# Side-chain replacements in a nanobody against a bacterial URI domain endonuclease

A surface that mixes exposed hydrophobic side chains with acids and amides poses a chemical problem: a binder must cover the nonpolar parts without stripping polar groups of water and leaving them unpaired. The target, a bacterial URI domain-containing putative endonuclease, presented such a surface.

Target sequence: MPENSFPWFVYILRCKDNSLYTGITTNPDQRLLEHNHSTKGAKYTRGRRPVYLVYIEQQDSRSLASSREYAIKRLNRTDKEALIRDFEFSKI

Starting nanobody (VHH): QVQLQESGGGLVQPGGSLRLSCAASGFFFSDDSMSWVRQAPGEGREWVSYILRIDDLTYYADSVKGRFTIARDNVKNTLYLLMDSLKSDDTAVYYCARHRTSGEGMVDSPANVVWGQGTQVTVSS

Every structure and outcome described here was computed, and no binding was measured. Numbering is sequential along each chain and follows no antibody scheme. Target residues are labelled as such, and all others belong to the binder.

In the starting model, framework residues gathered around target F6, while the binding loops CDR1, CDR2 and CDR3 converged on target D29. A script chose the replacements, and each trial was compared with the parent sequence, the best design up to that point.

## Y50W and L52R

Predicted affinity fell steeply with Y50W and L52R. In CDR2, Y50 had rested against target P7 and F9 and hydrogen-bonded to the backbone of target T26, while L52 covered target P28. The variant could not be placed reliably, perhaps because added bulk or charge disturbed this largely nonpolar patch.

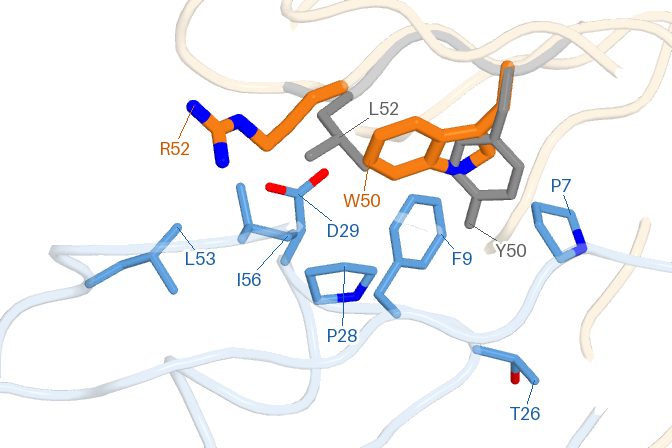
Y50W and L52R overlaid on the parent pose near target P7, F9, T26 and P28, with old side chains gray, new ones orange and target residues blue. Here and below, any dashes link polar atoms that lie close in one sampled model; only those that persist from model to model count as bonds in the text.

## S33E and Y59F

Combining S33E in CDR1 with Y59F in CDR2 gave a far poorer predicted binder, with an uncertain position. S33 had hydrogen-bonded to target D29, which glutamate might repel. Y59 had lain against target F9 and Q58, and losing its hydroxyl may also have mattered.

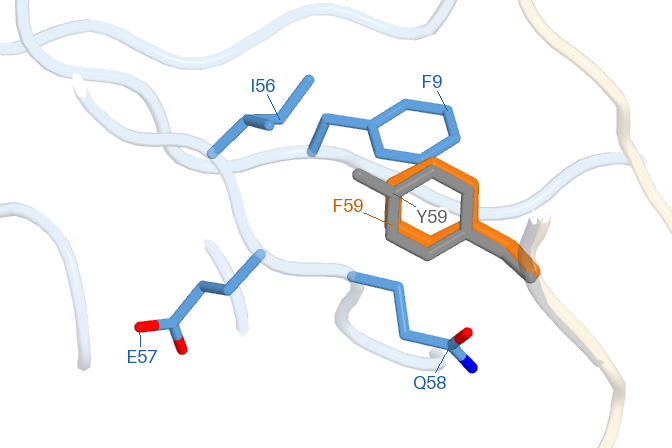
Y59F overlaid on the parent pose near target F9 and Q58.

## S102T and G103N

The CDR3 replacements S102T and G103N were predicted to be neutral and were not retained. Both original residues had only grazed target Q30. T102 formed a backbone hydrogen bond to it and N103 brushed target S38, but such polar contacts may merely substitute for those with water.

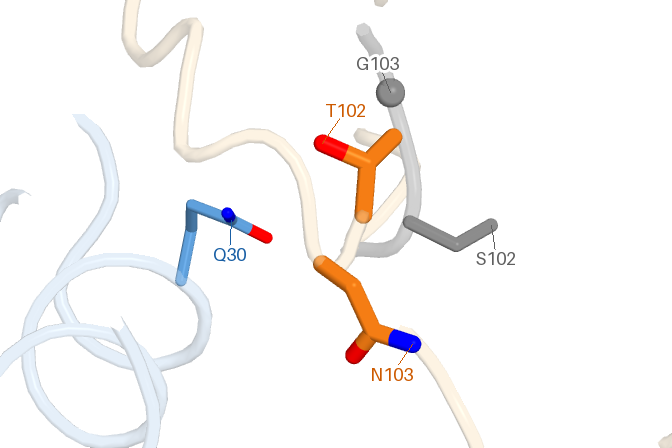
S102T and G103N beside target Q30.

## T58Y and Y59R

In CDR2, T58Y and Y59R were predicted to destabilize the complex greatly. T58 had made no lasting contact, whereas Y59 met target F9 and Q58. Losing that aromatic ring seemed the likelier cause, although the model was too uncertain to show new contacts.

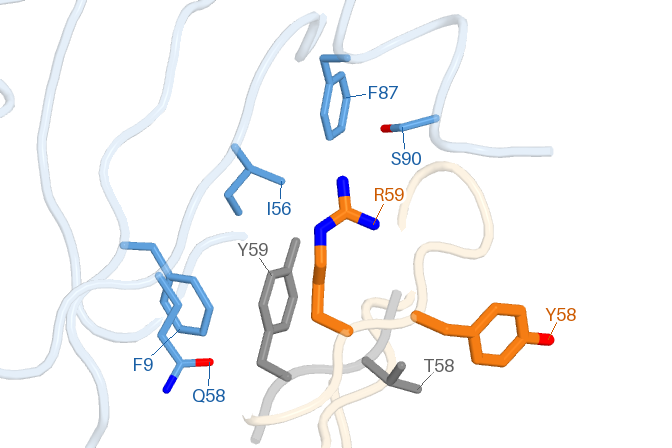
T58Y and Y59R with target F9, I56, Q58 and F87.

## R53K and Y59S

The CDR2 pair R53K and Y59S lowered predicted affinity and left the binding geometry unresolved. R53 had leaned on target D29 and bonded to it through the backbone, as lysine also could. Serine, however, was probably too short to replace Y59 against target F9 and Q58.

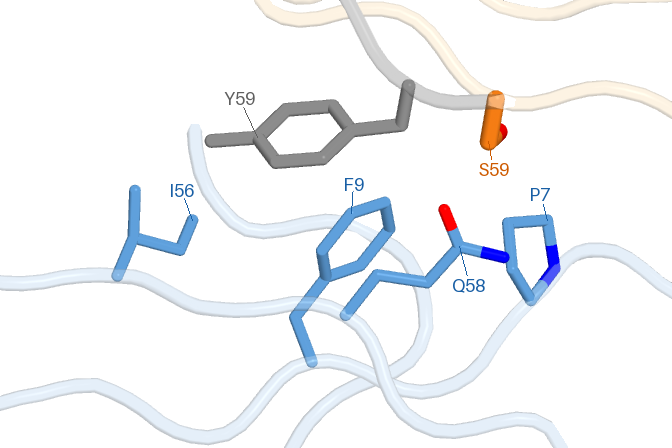
Y59S with target P7, F9, I56 and Q58.

## S33H and H99Y

Together, S33H and the CDR3 replacement H99Y were predicted to be strongly deleterious. S33 had bonded to target D29, and H99 had flanked target F6. No dependable arrangement emerged, possibly because one or both larger side chains crowded the interface.

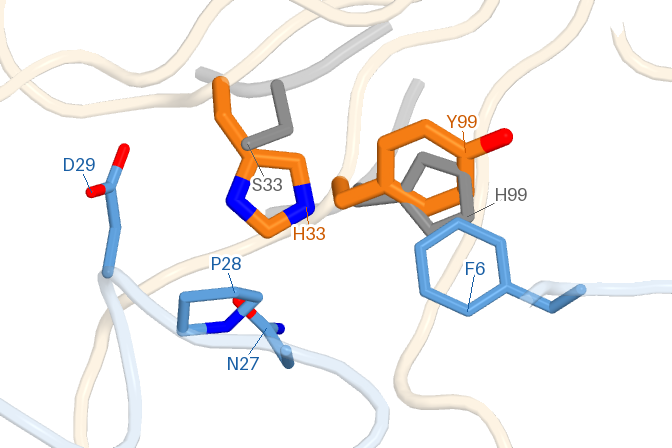
S33H and H99Y with target F6, N27, P28 and D29.

## H99G and V113W

Predicted affinity hardly changed with H99G and V113W in CDR3, so the parent sequence stood. Both original residues had contacted target F6. In a shifted pose, G99 made a backbone hydrogen bond to target N27, W113 and P110 met target F6, and S33 lost its bond to target D29. Tryptophan may have compensated for the missing histidine ring.

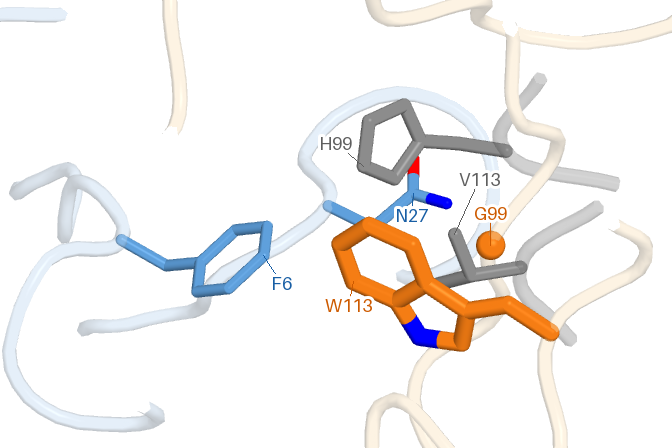
H99G and V113W with target F6 and N27.

## M106D and V107S

With M106D and V107S in CDR3, predicted affinity rose, and the variant became the parent sequence. S107 kept valine's contact with target R31, added one with target Q30 and formed a backbone hydrogen bond to target E34. D106, like methionine before it, only skimmed target E34. The small serine may have let the loop settle closer to this polar helix, although neither replacement was tested alone.

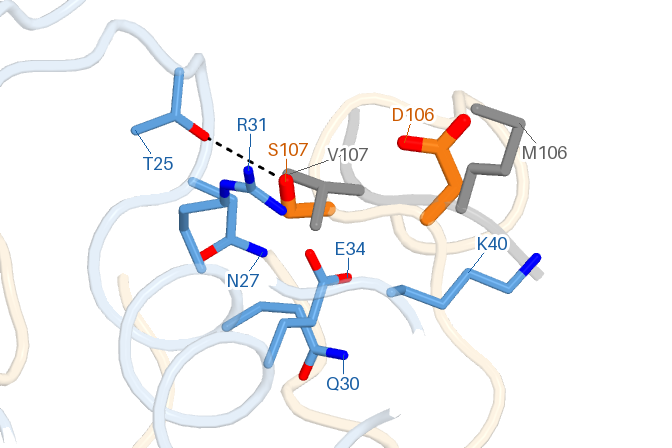
M106D and V107S with target Q30, R31, E34 and K40.

## Y59N and A97E

A much poorer predicted binder resulted from Y59N and A97E, and its contacts could not be assigned. Asparagine probably could not cover target F9 and Q58 as tyrosine had. A97, at the base of CDR3, had no stable target contact, but a charge there might have disturbed the nanobody itself.

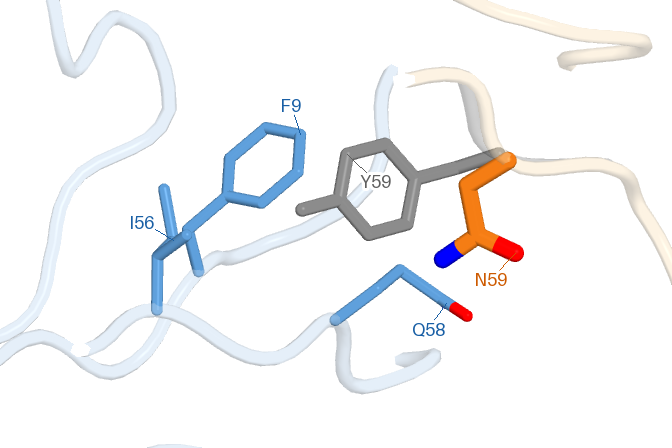
Y59N overlaid on the parent pose near target F9, I56 and Q58.

## S33R and S107G

Introducing S33R and S107G sharply reduced predicted affinity, leaving no trustworthy pose. Arginine complements the charge of target D29 but may not have fitted where serine had bonded. Glycine removed the side chain beside target Q30 and R31 and could have loosened CDR3.

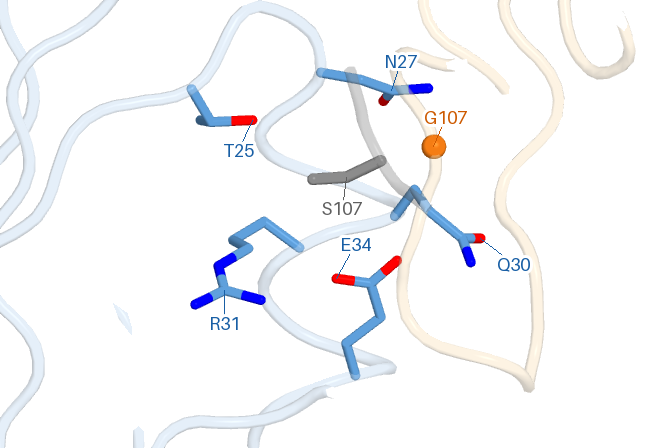
S107G overlaid on the parent pose near target Q30, R31 and E34.

## L52R and T101V

L52R with the CDR3 replacement T101V was predicted to be highly deleterious. L52 had covered target P28, and T101 had touched target D29, Q30 and L33. The new contacts were indeterminate, but valine resembles threonine in shape, making the long, charged arginine the more plausible cause.

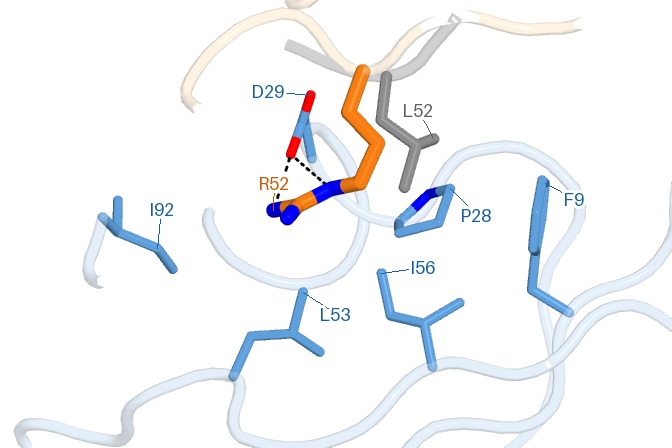
L52R with target F9, P28, D29 and L53.

## I54F and L57K

The CDR2 replacements I54F and L57K were predicted to destabilize the complex. F54 still met target L53 and reached target F87, but lost isoleucine's packing and backbone hydrogen bond with target D29. K57 gave up leucine's contacts with target F87 and K91, and the salt bridge from D55 to target K91 disappeared. Repulsion between the lysines may have contributed.

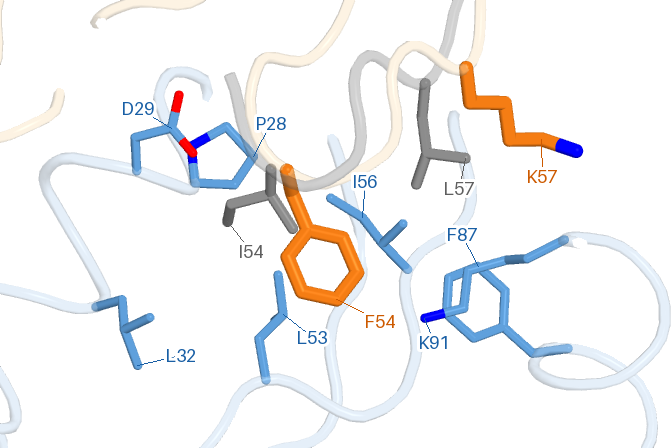
I54F and L57K with target D29, L53, F87 and K91.

## S33G and T101V

Pairing S33G with T101V produced a better predicted binder, and both were carried forward. G33 gave up serine's hydrogen bond and only grazed target D29, while V101 kept threonine's contacts with target D29, Q30 and L33. Elsewhere, Y60 gained a backbone hydrogen bond to target Q58. Glycine may have eased crowding, or valine may have better suited target L33. The result also strengthened the suspicion against L52R, valine's earlier partner.

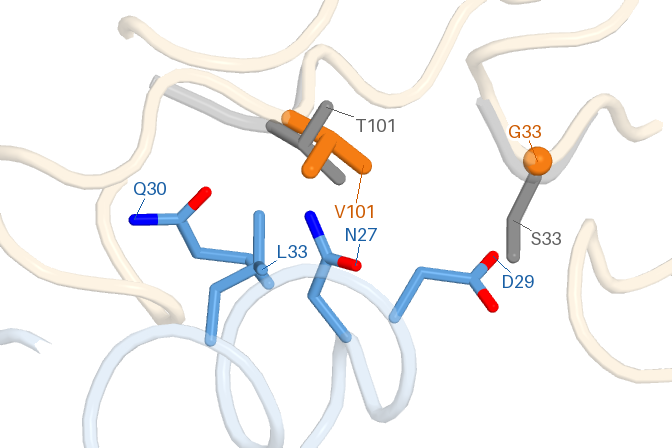
S33G and T101V with target D29, Q30 and L33.

## L57V and G105H

Predicted affinity dropped markedly with L57V and G105H, and the binder's placement became unclear. L57 had reached target F87 and K91, perhaps too far for valine. G105 in CDR3 had lightly touched target Q30, E34 and K40, and the effect of histidine there could not be separated.

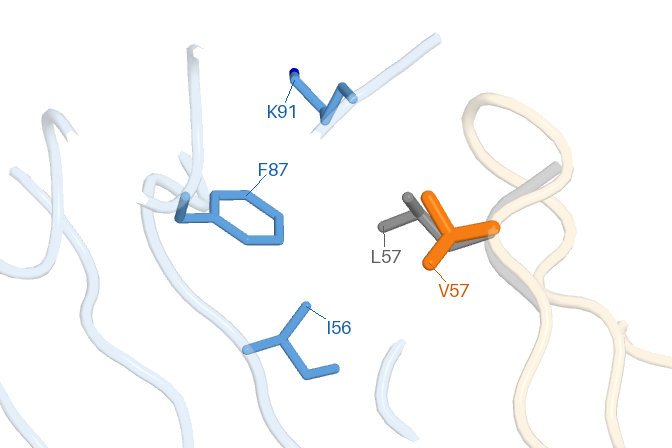
L57V overlaid on the parent pose near target I56, F87 and K91.

## I54D and G105V

The combination of I54D and G105V was predicted to destabilize the complex severely, with no well-defined pose. G105 had made only glancing contacts, whereas I54 had nestled against target D29 and L53. Aspartate probably sacrificed hydrophobic contact while setting one acid beside another.

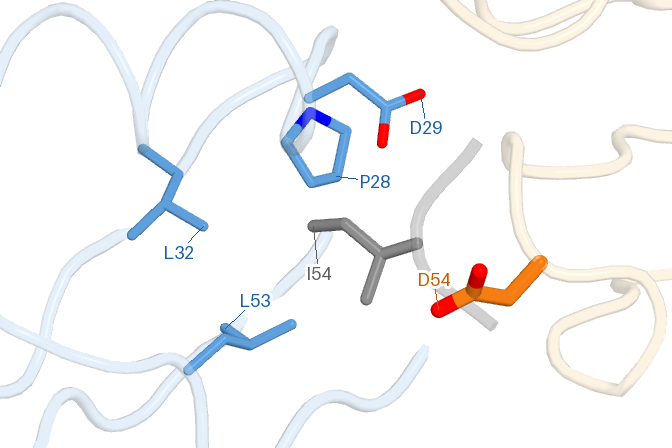
I54D overlaid on the parent pose near target D29, L32 and L53.

## D56G and V101L

D56G and V101L made a poorer predicted binder. Position 56 in CDR2 had no persistent target contact before or after. L101 retained target D29 and Q30 but lost valine's contact with target L33, and hydrogen bonds from Y50 to target T26 and from R100 to target N27 vanished. Leucine's different shape, or a more flexible CDR2, may have unsettled the fit.

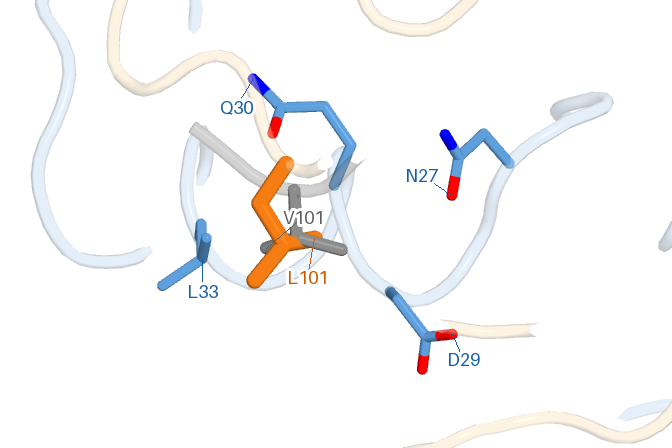
V101L with target N27, D29, Q30 and L33.

## F28T and G103L

F28T and G103L were predicted to be beneficial and entered the parent sequence. Neither residue at position 28 in CDR1 engaged the target steadily. L103 lay against target L33, and the backbone hydrogen bond to target Q30 passed from G103 to G105. D106 met target K40 but approached the like charge of target E34, while D108 lost its hydrogen bonds to target T25 and T26. The new hydrophobic contact plausibly outweighed these costs, though F28T may have contributed.

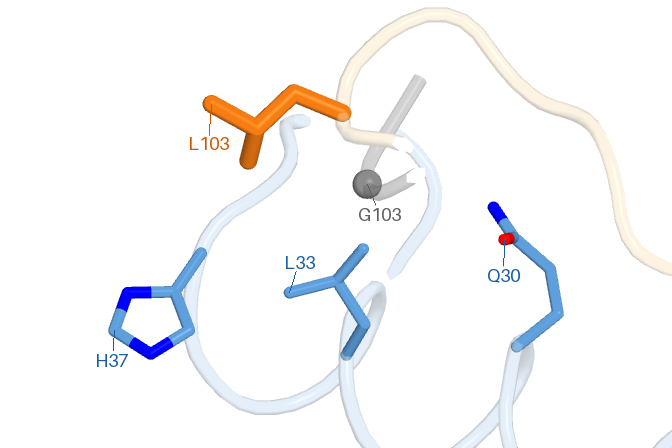
G103L with target Q30, L33 and H37.

## D32S and G105L

D32S and G105L left predicted affinity about level and were not adopted. In CDR1, serine brushed target D29 as aspartate had. L105 rested on target Q30 and made its backbone hydrogen bond to target K40, whereas glycine's had been to target Q30. D106 lost its proximity to target E34 and K40, so gains and losses may have cancelled. This tolerance of bulk pointed toward L57V and I54D as the costs in the earlier trials involving position 105.

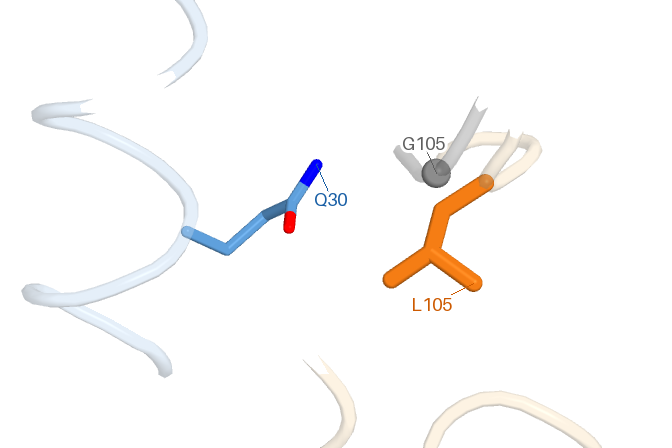
G105L beside target Q30.

## The resulting design and the preferences of the site

The best design carried F28T, S33G, T101V, G103L, M106D and V107S, and was a far better predicted binder than the start, with a confidently modelled interface.

Final sequence: QVQLQESGGGLVQPGGSLRLSCAASGFTFSDDGMSWVRQAPGEGREWVSYILRIDDLTYYADSVKGRFTIARDNVKNTLYLLMDSLKSDDTAVYYCARHRVSLEGDSDSPANVVWGQGTQVTVSS

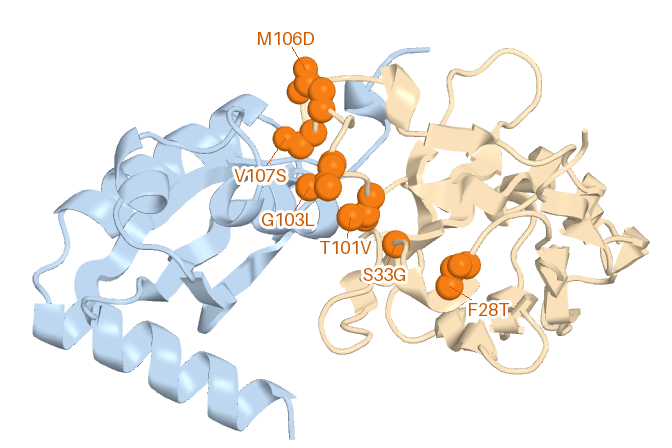
The whole final complex, with the target pale blue, the binder pale orange and side chains that differ from the start as orange spheres.

The predictions favored keeping an aromatic and aliphatic core: V37, W47, H99, V113 and W115 around target F6, Y50 and Y59 against target F9, and L52, I54 and L57 against target P28, L53 and F87, respectively. Backbone hydrogen bonds from positions 33, 53 and 54 held target D29, and D55 paired with target K91. Along the target helix, the favored combination was glycine at binder position 33, valine at 101 and leucine at 103 beside target L33, and aspartate at 106 with a small, hydrogen-bonding serine at 107.

The predictions disfavored variants with bulky residues at 33, charges at 52, 54 or 57, or any tested substitute for Y59. Because replacements always came in pairs, these preferences remained inferences. Overall, the models favored preserving CDR2 and refining how CDR3 fitted the helix.